Engineer: The target is a putative serine/threonine protein kinase from Nitrospinaceae.

Target sequence: MIEIPGGEVVVGDEGKERTVHVDAFFIDEHEVTNAEYGEVVATHEYREGAAGHPVTHVTFHEAQAYCEKRKARLPTGDEWEKAARGTDGRLYPWGNTLARRKPHPFYSGVVKKTAGSNRKDVSPYGVRDMAGSVWEWTDAGDGDQRETRGGLWNLHLDFEYSKTLDRNRLPADSRFLFLGFRCARSAN

Starting minibinder: GKSPGGYNYAHVAITYKDKNGEEIFVRFPVDPSLTDEEVKEEIKKFLKEHDIKEEDVELIEVIRYYR

Predicted structure:
């Protein structure tokens, strides 16, 4: 896990930014892998060669339960956004410029890559895969509608989904091949 | 809107094996107001347009969500 210092962070959409306080926390460097998930969930199966790929096709509740077994939790929306954005209000984890050689294929579909393997998808704190890879459950949302964060490597060269502020809401019992998670914990 | 469940976005995600046996993952948007049957027709059209045989498809997922 990577330690993220406590303090103020700018969150939210352009023109609607707000400054919030986020206490110090630890967050996983990359999404939880099939191998890591299988160490806790003994019945977990995955294809040969996918041990280092993000675990996906898990519900909000399964992701939360995994993190709890590690004495962790899902990150909050603000924690996730700070980990991706830093304190300067940047649009992407690497800054405000579009990635000219962005590895996200358009309609091409790619086999999932080893978690943390994209050298350019790194936040100011060293947190990986926050612009691409898979969507990630967070502990944000309203009722049964839970918030997901992060971009996806196969969207239409649409950098809106790769932005640090981007979010989606899904039913908590959703399972998708492109939807995984990472864990966080309080520093105190 | 009048989409199933009131969602304002929808995508289809398809996992299939290509001619080299590699697992390919693709995703494309669809009109969130489409019924499940209409989405099935969009999927069939996509498979035909991209020369993807149904026998090579491993998984199809329809995702409805808010942004």

Analyst: All structures and binding effects here are computed, not measured, and may be mistaken.

Engineer: What do the binder replacements Y7P, E23R and E61M do in the first trial?

Analyst: Predicted affinity is lower, and the variant has no reliable placement. Originally, loop residue Tyr7 rests on target Pro171, Glu23 forms a salt bridge with target Arg47, and Glu61 hydrogen-bonds to the backbone of target Leu177. Arginine reverses a charge and methionine lacks a polar tip, so either could contribute.

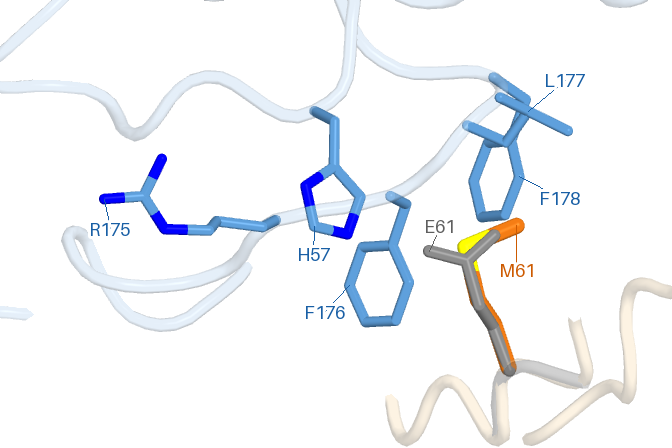
E61M on the earlier pose near target Phe176 and Leu177, with the old side chain gray, the new orange and target residues blue. Throughout, dashed lines are the polar contacts of just the one model drawn; the text follows the consensus of the predictions, so the two can differ.

Engineer: How about E23Q, V26Y and I63G?

Analyst: The modelled interface deteriorates, leaving the binder's position uncertain. Val26 only grazes the target, but Ile63, in the binder's third strand, lies against target Phe176 and Phe178. Glycine removes that hydrophobic side chain and generally weakens strands, while glutamine gives up the charge facing target Arg47.

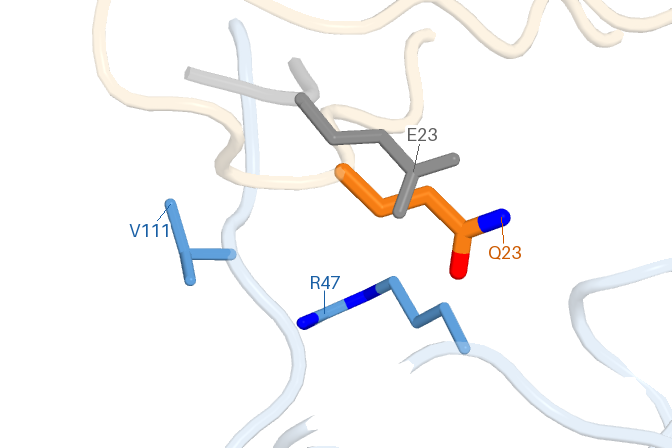
E23Q beside target Arg47 and Val111.

Engineer: And V26S, F28L and F46L?

Analyst: These are expected to reduce affinity, and no dependable pose emerges. The contacts don't explain it: Val26 merely brushes target Tyr107, Ser108 and Asn154, and neither phenylalanine touches the target consistently.

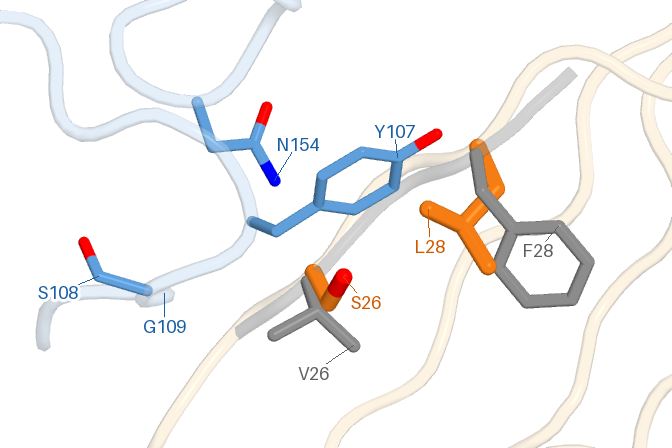
V26S and F28L on the earlier pose near target Tyr107, Ser108 and Asn154.

Engineer: What happens with E61D, V62A and I63L?

Analyst: The set is predicted to destabilize the complex, with no trustworthy arrangement. All three sit in the third strand, near target Phe176. Aspartate may be too short for Glu61's hydrogen bond, and alanine and leucine favor strands less than the beta-branched residues they replace.

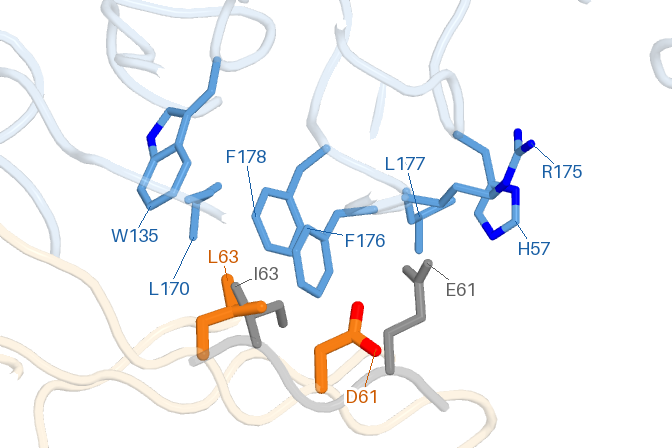
E61D and I63L near target Phe176, Leu177 and Phe178.

Engineer: Next come T15E, I24V, E61I and Y65F.

Analyst: Predicted affinity is lower, and the docking is unresolved. Thr15 and Ile24 have only marginal contacts to lose. Isoleucine cannot make Glu61's side-chain hydrogen bond, and phenylalanine lacks the hydroxyl that links Tyr65 to target Tyr161. Either loss might matter.

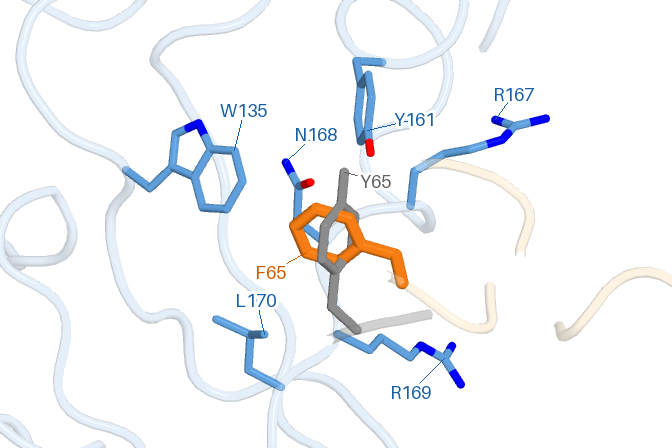
Y65F beside target Trp135, Tyr161, Asn168 and Leu170.

Engineer: What about H11D, I63V and Y66N?

Analyst: Predicted affinity is much higher, and this becomes the running best. Val63 still meets target Phe176 and Phe178. Asn66 keeps the backbone hydrogen bond to target Arg169 without tyrosine's packing, and Asp11 drops histidine's faint contact with target Tyr161. Elsewhere, Tyr7 gains a hydrogen bond to target Gln145, while Tyr65 leaves target Leu170.

Valine's compact, beta-branched shape may fit where glycine and leucine do not, but these modest contact changes hardly explain the gain, and no replacement is isolated.

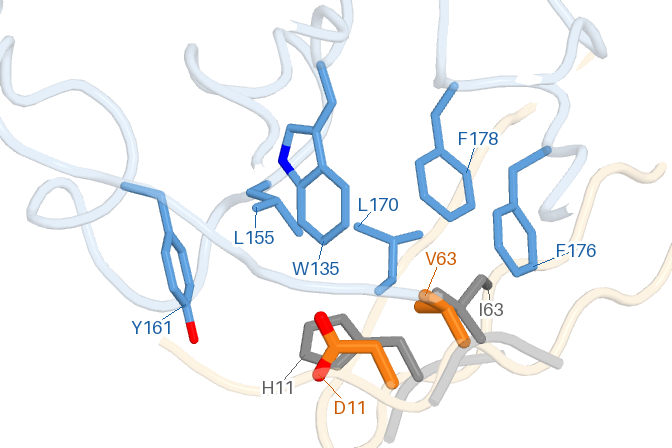
I63V and H11D with target Trp135, Tyr161, Phe176 and Phe178.

Engineer: From there, what do E22M, F46G, L59I and E61K do?

Analyst: The modelled interface deteriorates sharply, and no credible pose remains. In the running best, Phe46 in the binder's helix contacts target Phe106, while Leu59 and Glu61 both lean on target Leu177. Glycine strips away the ring and may loosen the helix, and lysine cannot accept a hydrogen bond as glutamate can.

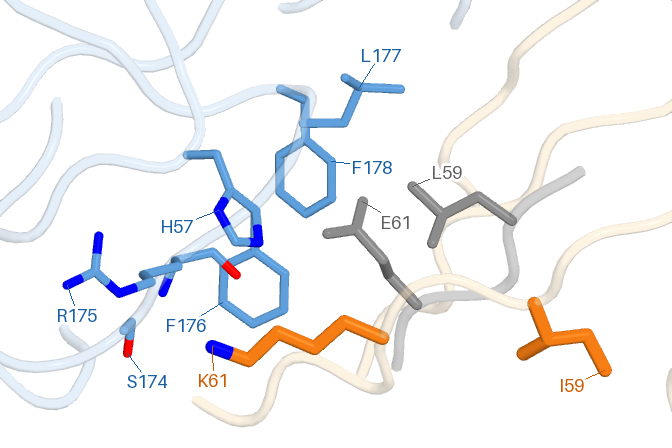
E61K and L59I on the earlier pose near target Phe176 and Leu177.

Engineer: How do T15S, F25L, F28L and F46Y fare?

Analyst: Predicted affinity is essentially unchanged, so the running best stays. In the second strand, Leu25 retains phenylalanine's contact with target Phe178, adds target Lys112 and Leu177, and makes a backbone hydrogen bond to target Val110. Ser15 and Leu28 hardly engage. Binder Asp11 and Ala13 gain packing, but Tyr46 loses target Phe106 and Val63 loses target Phe178, so the changes may cancel.

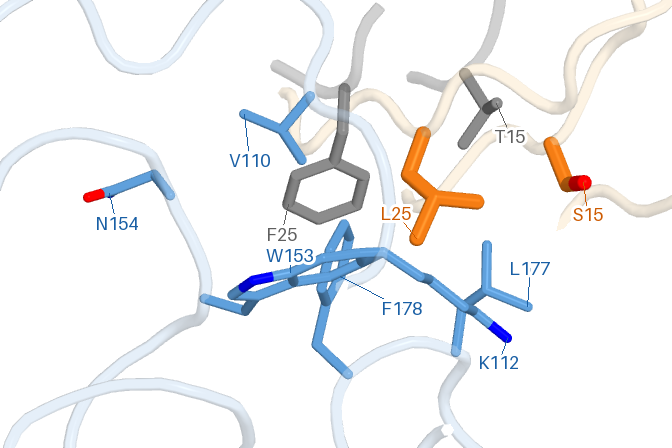
F25L and T15S near target Val110, Lys112, Leu177 and Phe178.

Engineer: And E23Q, F46Y, E61A and R67N?

Analyst: They are expected to reduce affinity greatly, with the binder's placement in doubt. Alanine removes Glu61's hydrogen bond and most of its surface against target Phe176 and Leu177. Asparagine also shortens the terminal Arg67, which rests on target Tyr161. Glu23 now scarcely touches the target, and F46Y is tolerated in the previous trial, so those two seem less likely causes.

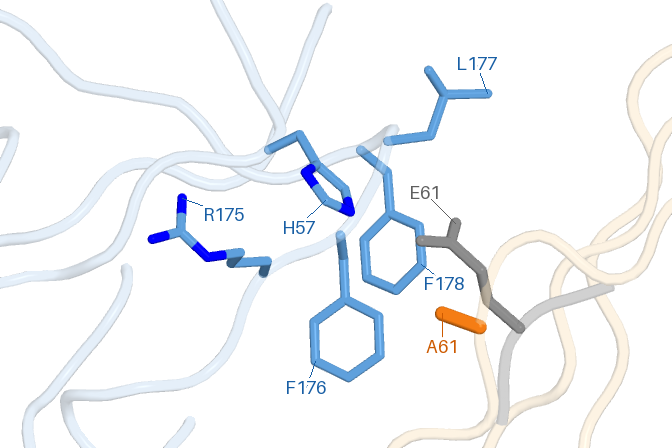
E61A on the earlier pose near target Phe176, Leu177 and Phe178.

Engineer: What follows from Y7D, E23N and Y65H?

Analyst: Predicted affinity is far lower, and the complex cannot be placed reliably. Tyr7 spans target Gln145 and Pro171, while Tyr65 lies against target Trp135 and Asn168. Smaller, more polar side chains probably cover these surfaces less well.

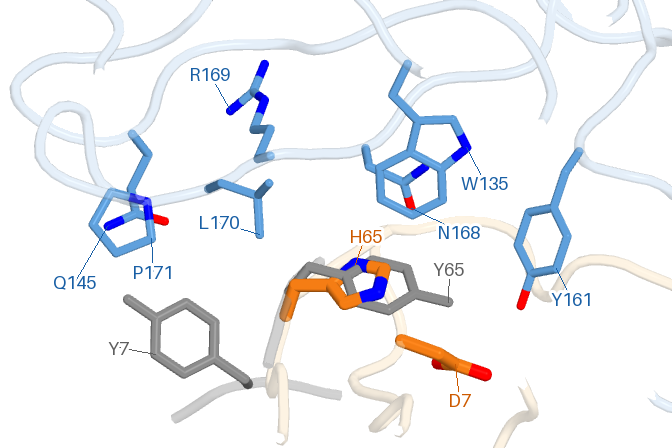
Y65H and Y7D near target Trp135, Gln145, Asn168 and Pro171.

Engineer: Take E22G, F28K, L59A and R67G.

Analyst: These are predicted to destabilize the complex substantially. Positions 22 and 28 make no lasting target contact before or after. Ala59 barely reaches target Leu177, which leucine packs against. Gly67 gives up target Tyr161 and takes over Asn66's backbone bond to target Arg169, while Tyr7 loses both its partners. Binder Phe25 and Tyr65 gain some packing, but the strand's end seems to shift unfavorably.

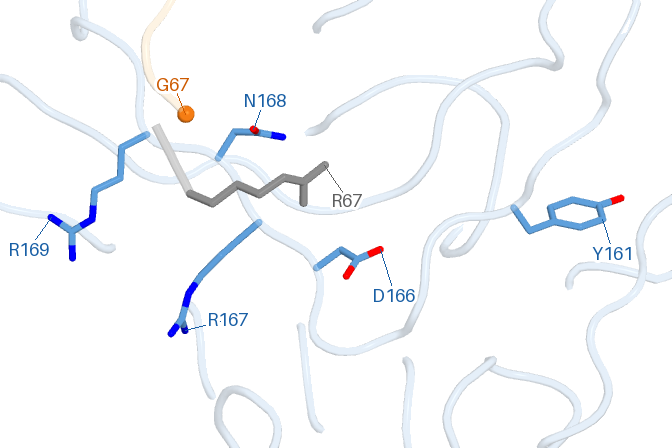
R67G beside target Tyr161, Asp166 and Arg169.

Engineer: What about A13T, E22D, F25Y and Y65F?

Analyst: The modelled interface deteriorates markedly, although the contacts don't show why. Thr13 and Tyr25 still touch target Phe178, Tyr25 adds target Leu152, Phe65 adds target Leu170, and Asp22 stays clear. One possibility is that the new hydroxyls at 13 and 25 are costly to bury against hydrophobic residues.

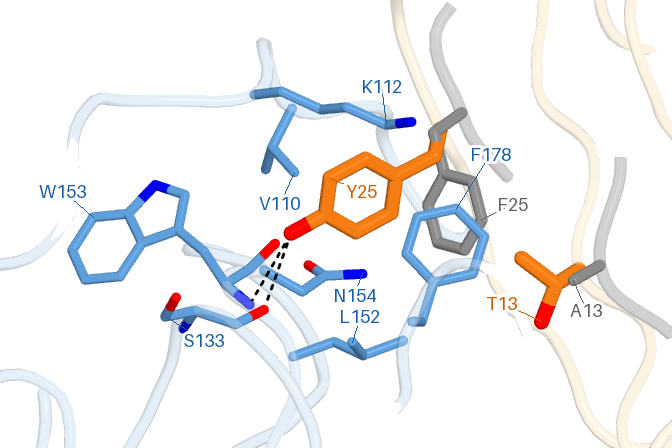
F25Y and A13T near target Leu152, Trp153 and Phe178.

Engineer: How about Y16M, E23Q, R27K and E61Q?

Analyst: Predicted affinity stays about level, and nothing is carried forward. Gln61 preserves the packing and the hydrogen bond to target Leu177's backbone, adding another to target Arg175's. This suggests that position 61 needs glutamate's length and a polar tip more than its charge. Lys27 keeps target Trp135 and Leu152 and adds Phe178. Met16 and Gln23 contribute little contact, and Arg67 leaves target Tyr161 without evident cost.

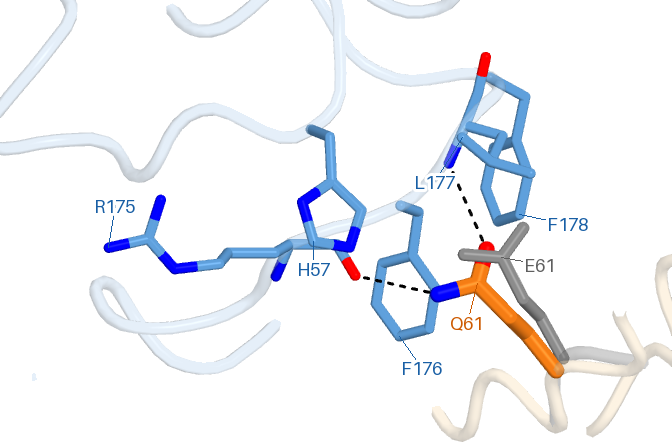
E61Q beside target Arg175, Phe176 and Leu177.

Engineer: What do P4S, I24D and R27M do?

Analyst: They are expected to enhance affinity, giving a new running best. Met27, in the second strand, retains arginine's contacts with target Trp135 and Leu152 and adds target Leu155 and Phe178. A flexible, uncharged chain plausibly suits this hydrophobic patch better than arginine or lysine, though the credit is shared. Ser4 stays off the target, Asp24 just skims target Ser108, and Tyr65 gains packing on target Tyr161.

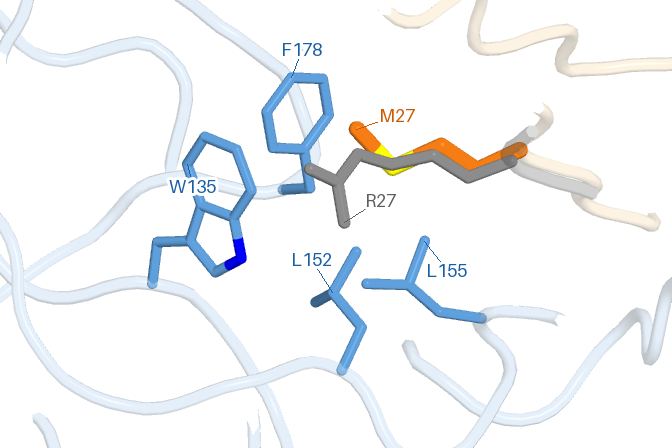
R27M with target Trp135, Leu152, Leu155 and Phe178.

Engineer: And K2L, D24I, E55K and E58L?

Analyst: The modelled interface improves, so this takes over as the running best. Position 24 returns to isoleucine, which now packs against target Val110. Its neighbors engage too: Glu23 makes a backbone hydrogen bond to target Val111, Phe25 reaches target Trp153, and Val26 meets target Ser108. Leu2 and Lys55 stay out of contact.

The salt bridges from Glu58 and Glu23 to target Arg47 disappear, as do Met27's contact with target Leu155 and Tyr65's hydrogen bond to target Tyr161. Closer strand pairing, perhaps helped by isoleucine, may outweigh those losses.

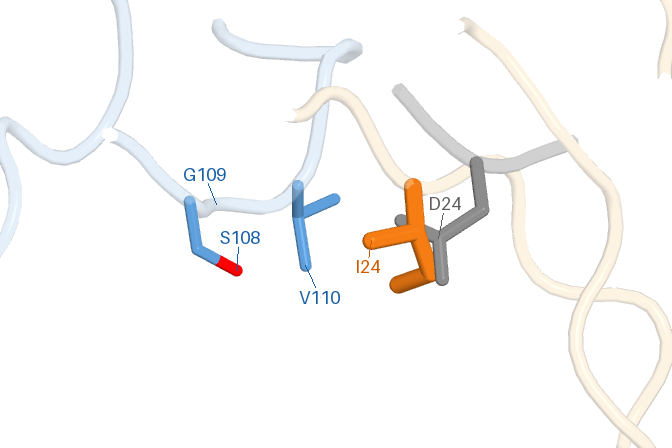
D24I beside target Ser108, Gly109 and Val110.

Engineer: What happens with E23L, F25V and R64V?

Analyst: Predicted affinity is much lower, with no convincing bound arrangement. In the running best, Glu23 and Phe25 pair through their backbones with target Val111 and Gly109, while Arg64 is peripheral. Phe25's ring also contacts target Val111, Leu152, Trp153 and Phe178. Valine may be too short to fill that space, whereas the longer leucine is tolerated in an earlier design.

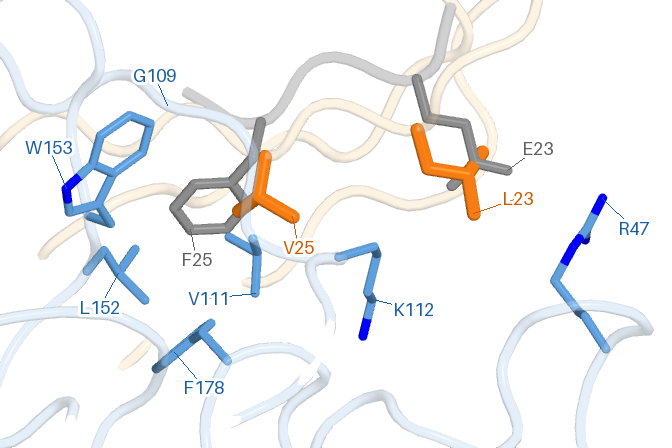
F25V and E23L near target Val111, Leu152, Trp153 and Phe178.

Engineer: Which design is best overall?

Analyst: The one from the fifteenth trial, with a confidently modelled interface and far higher predicted affinity than the start. It carries K2L, P4S, H11D, R27M, E55K, E58L, I63V and Y66N, with Ile24 restored.

Its sequence: GLSSGGYNYADVAITYKDKNGEEIFVMFPVDPSLTDEEVKEEIKKFLKEHDIKEKDVLLIEVVRYNR

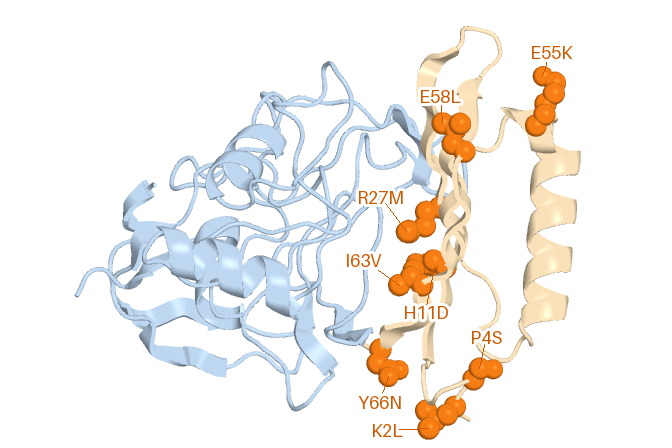
The whole final complex, with the target pale blue, the binder pale orange and side chains that differ from the start as orange spheres.

Engineer: So what does this target want from a binder?

Analyst: The predictions favor backbone pairing around a hydrophobic center. Binder positions 23, 25 and 27 hydrogen-bond to target Val111, Gly109 and Tyr107, and position 66 to target Arg169. Around target Phe178, they favor small Ala13, a large nonpolar residue at 25, flexible Met27 and compact Val63. Position 61 suits glutamate or glutamine, which can reach the backbone of target Leu177 beside binder Leu59. At the edges, Ile24 covers target Val110, Tyr7 meets target Gln145 and Pro171, and Tyr65 meets target Trp135 and Asn168. Salt bridges to target Arg47 appear dispensable.

They disfavor shortening position 61 or making it nonpolar or positive, putting valine or tyrosine at 25, putting glycine or leucine at 63, and replacing Tyr7, Leu59 or Tyr65. Since every trial combines replacements, each of these preferences remains an inference.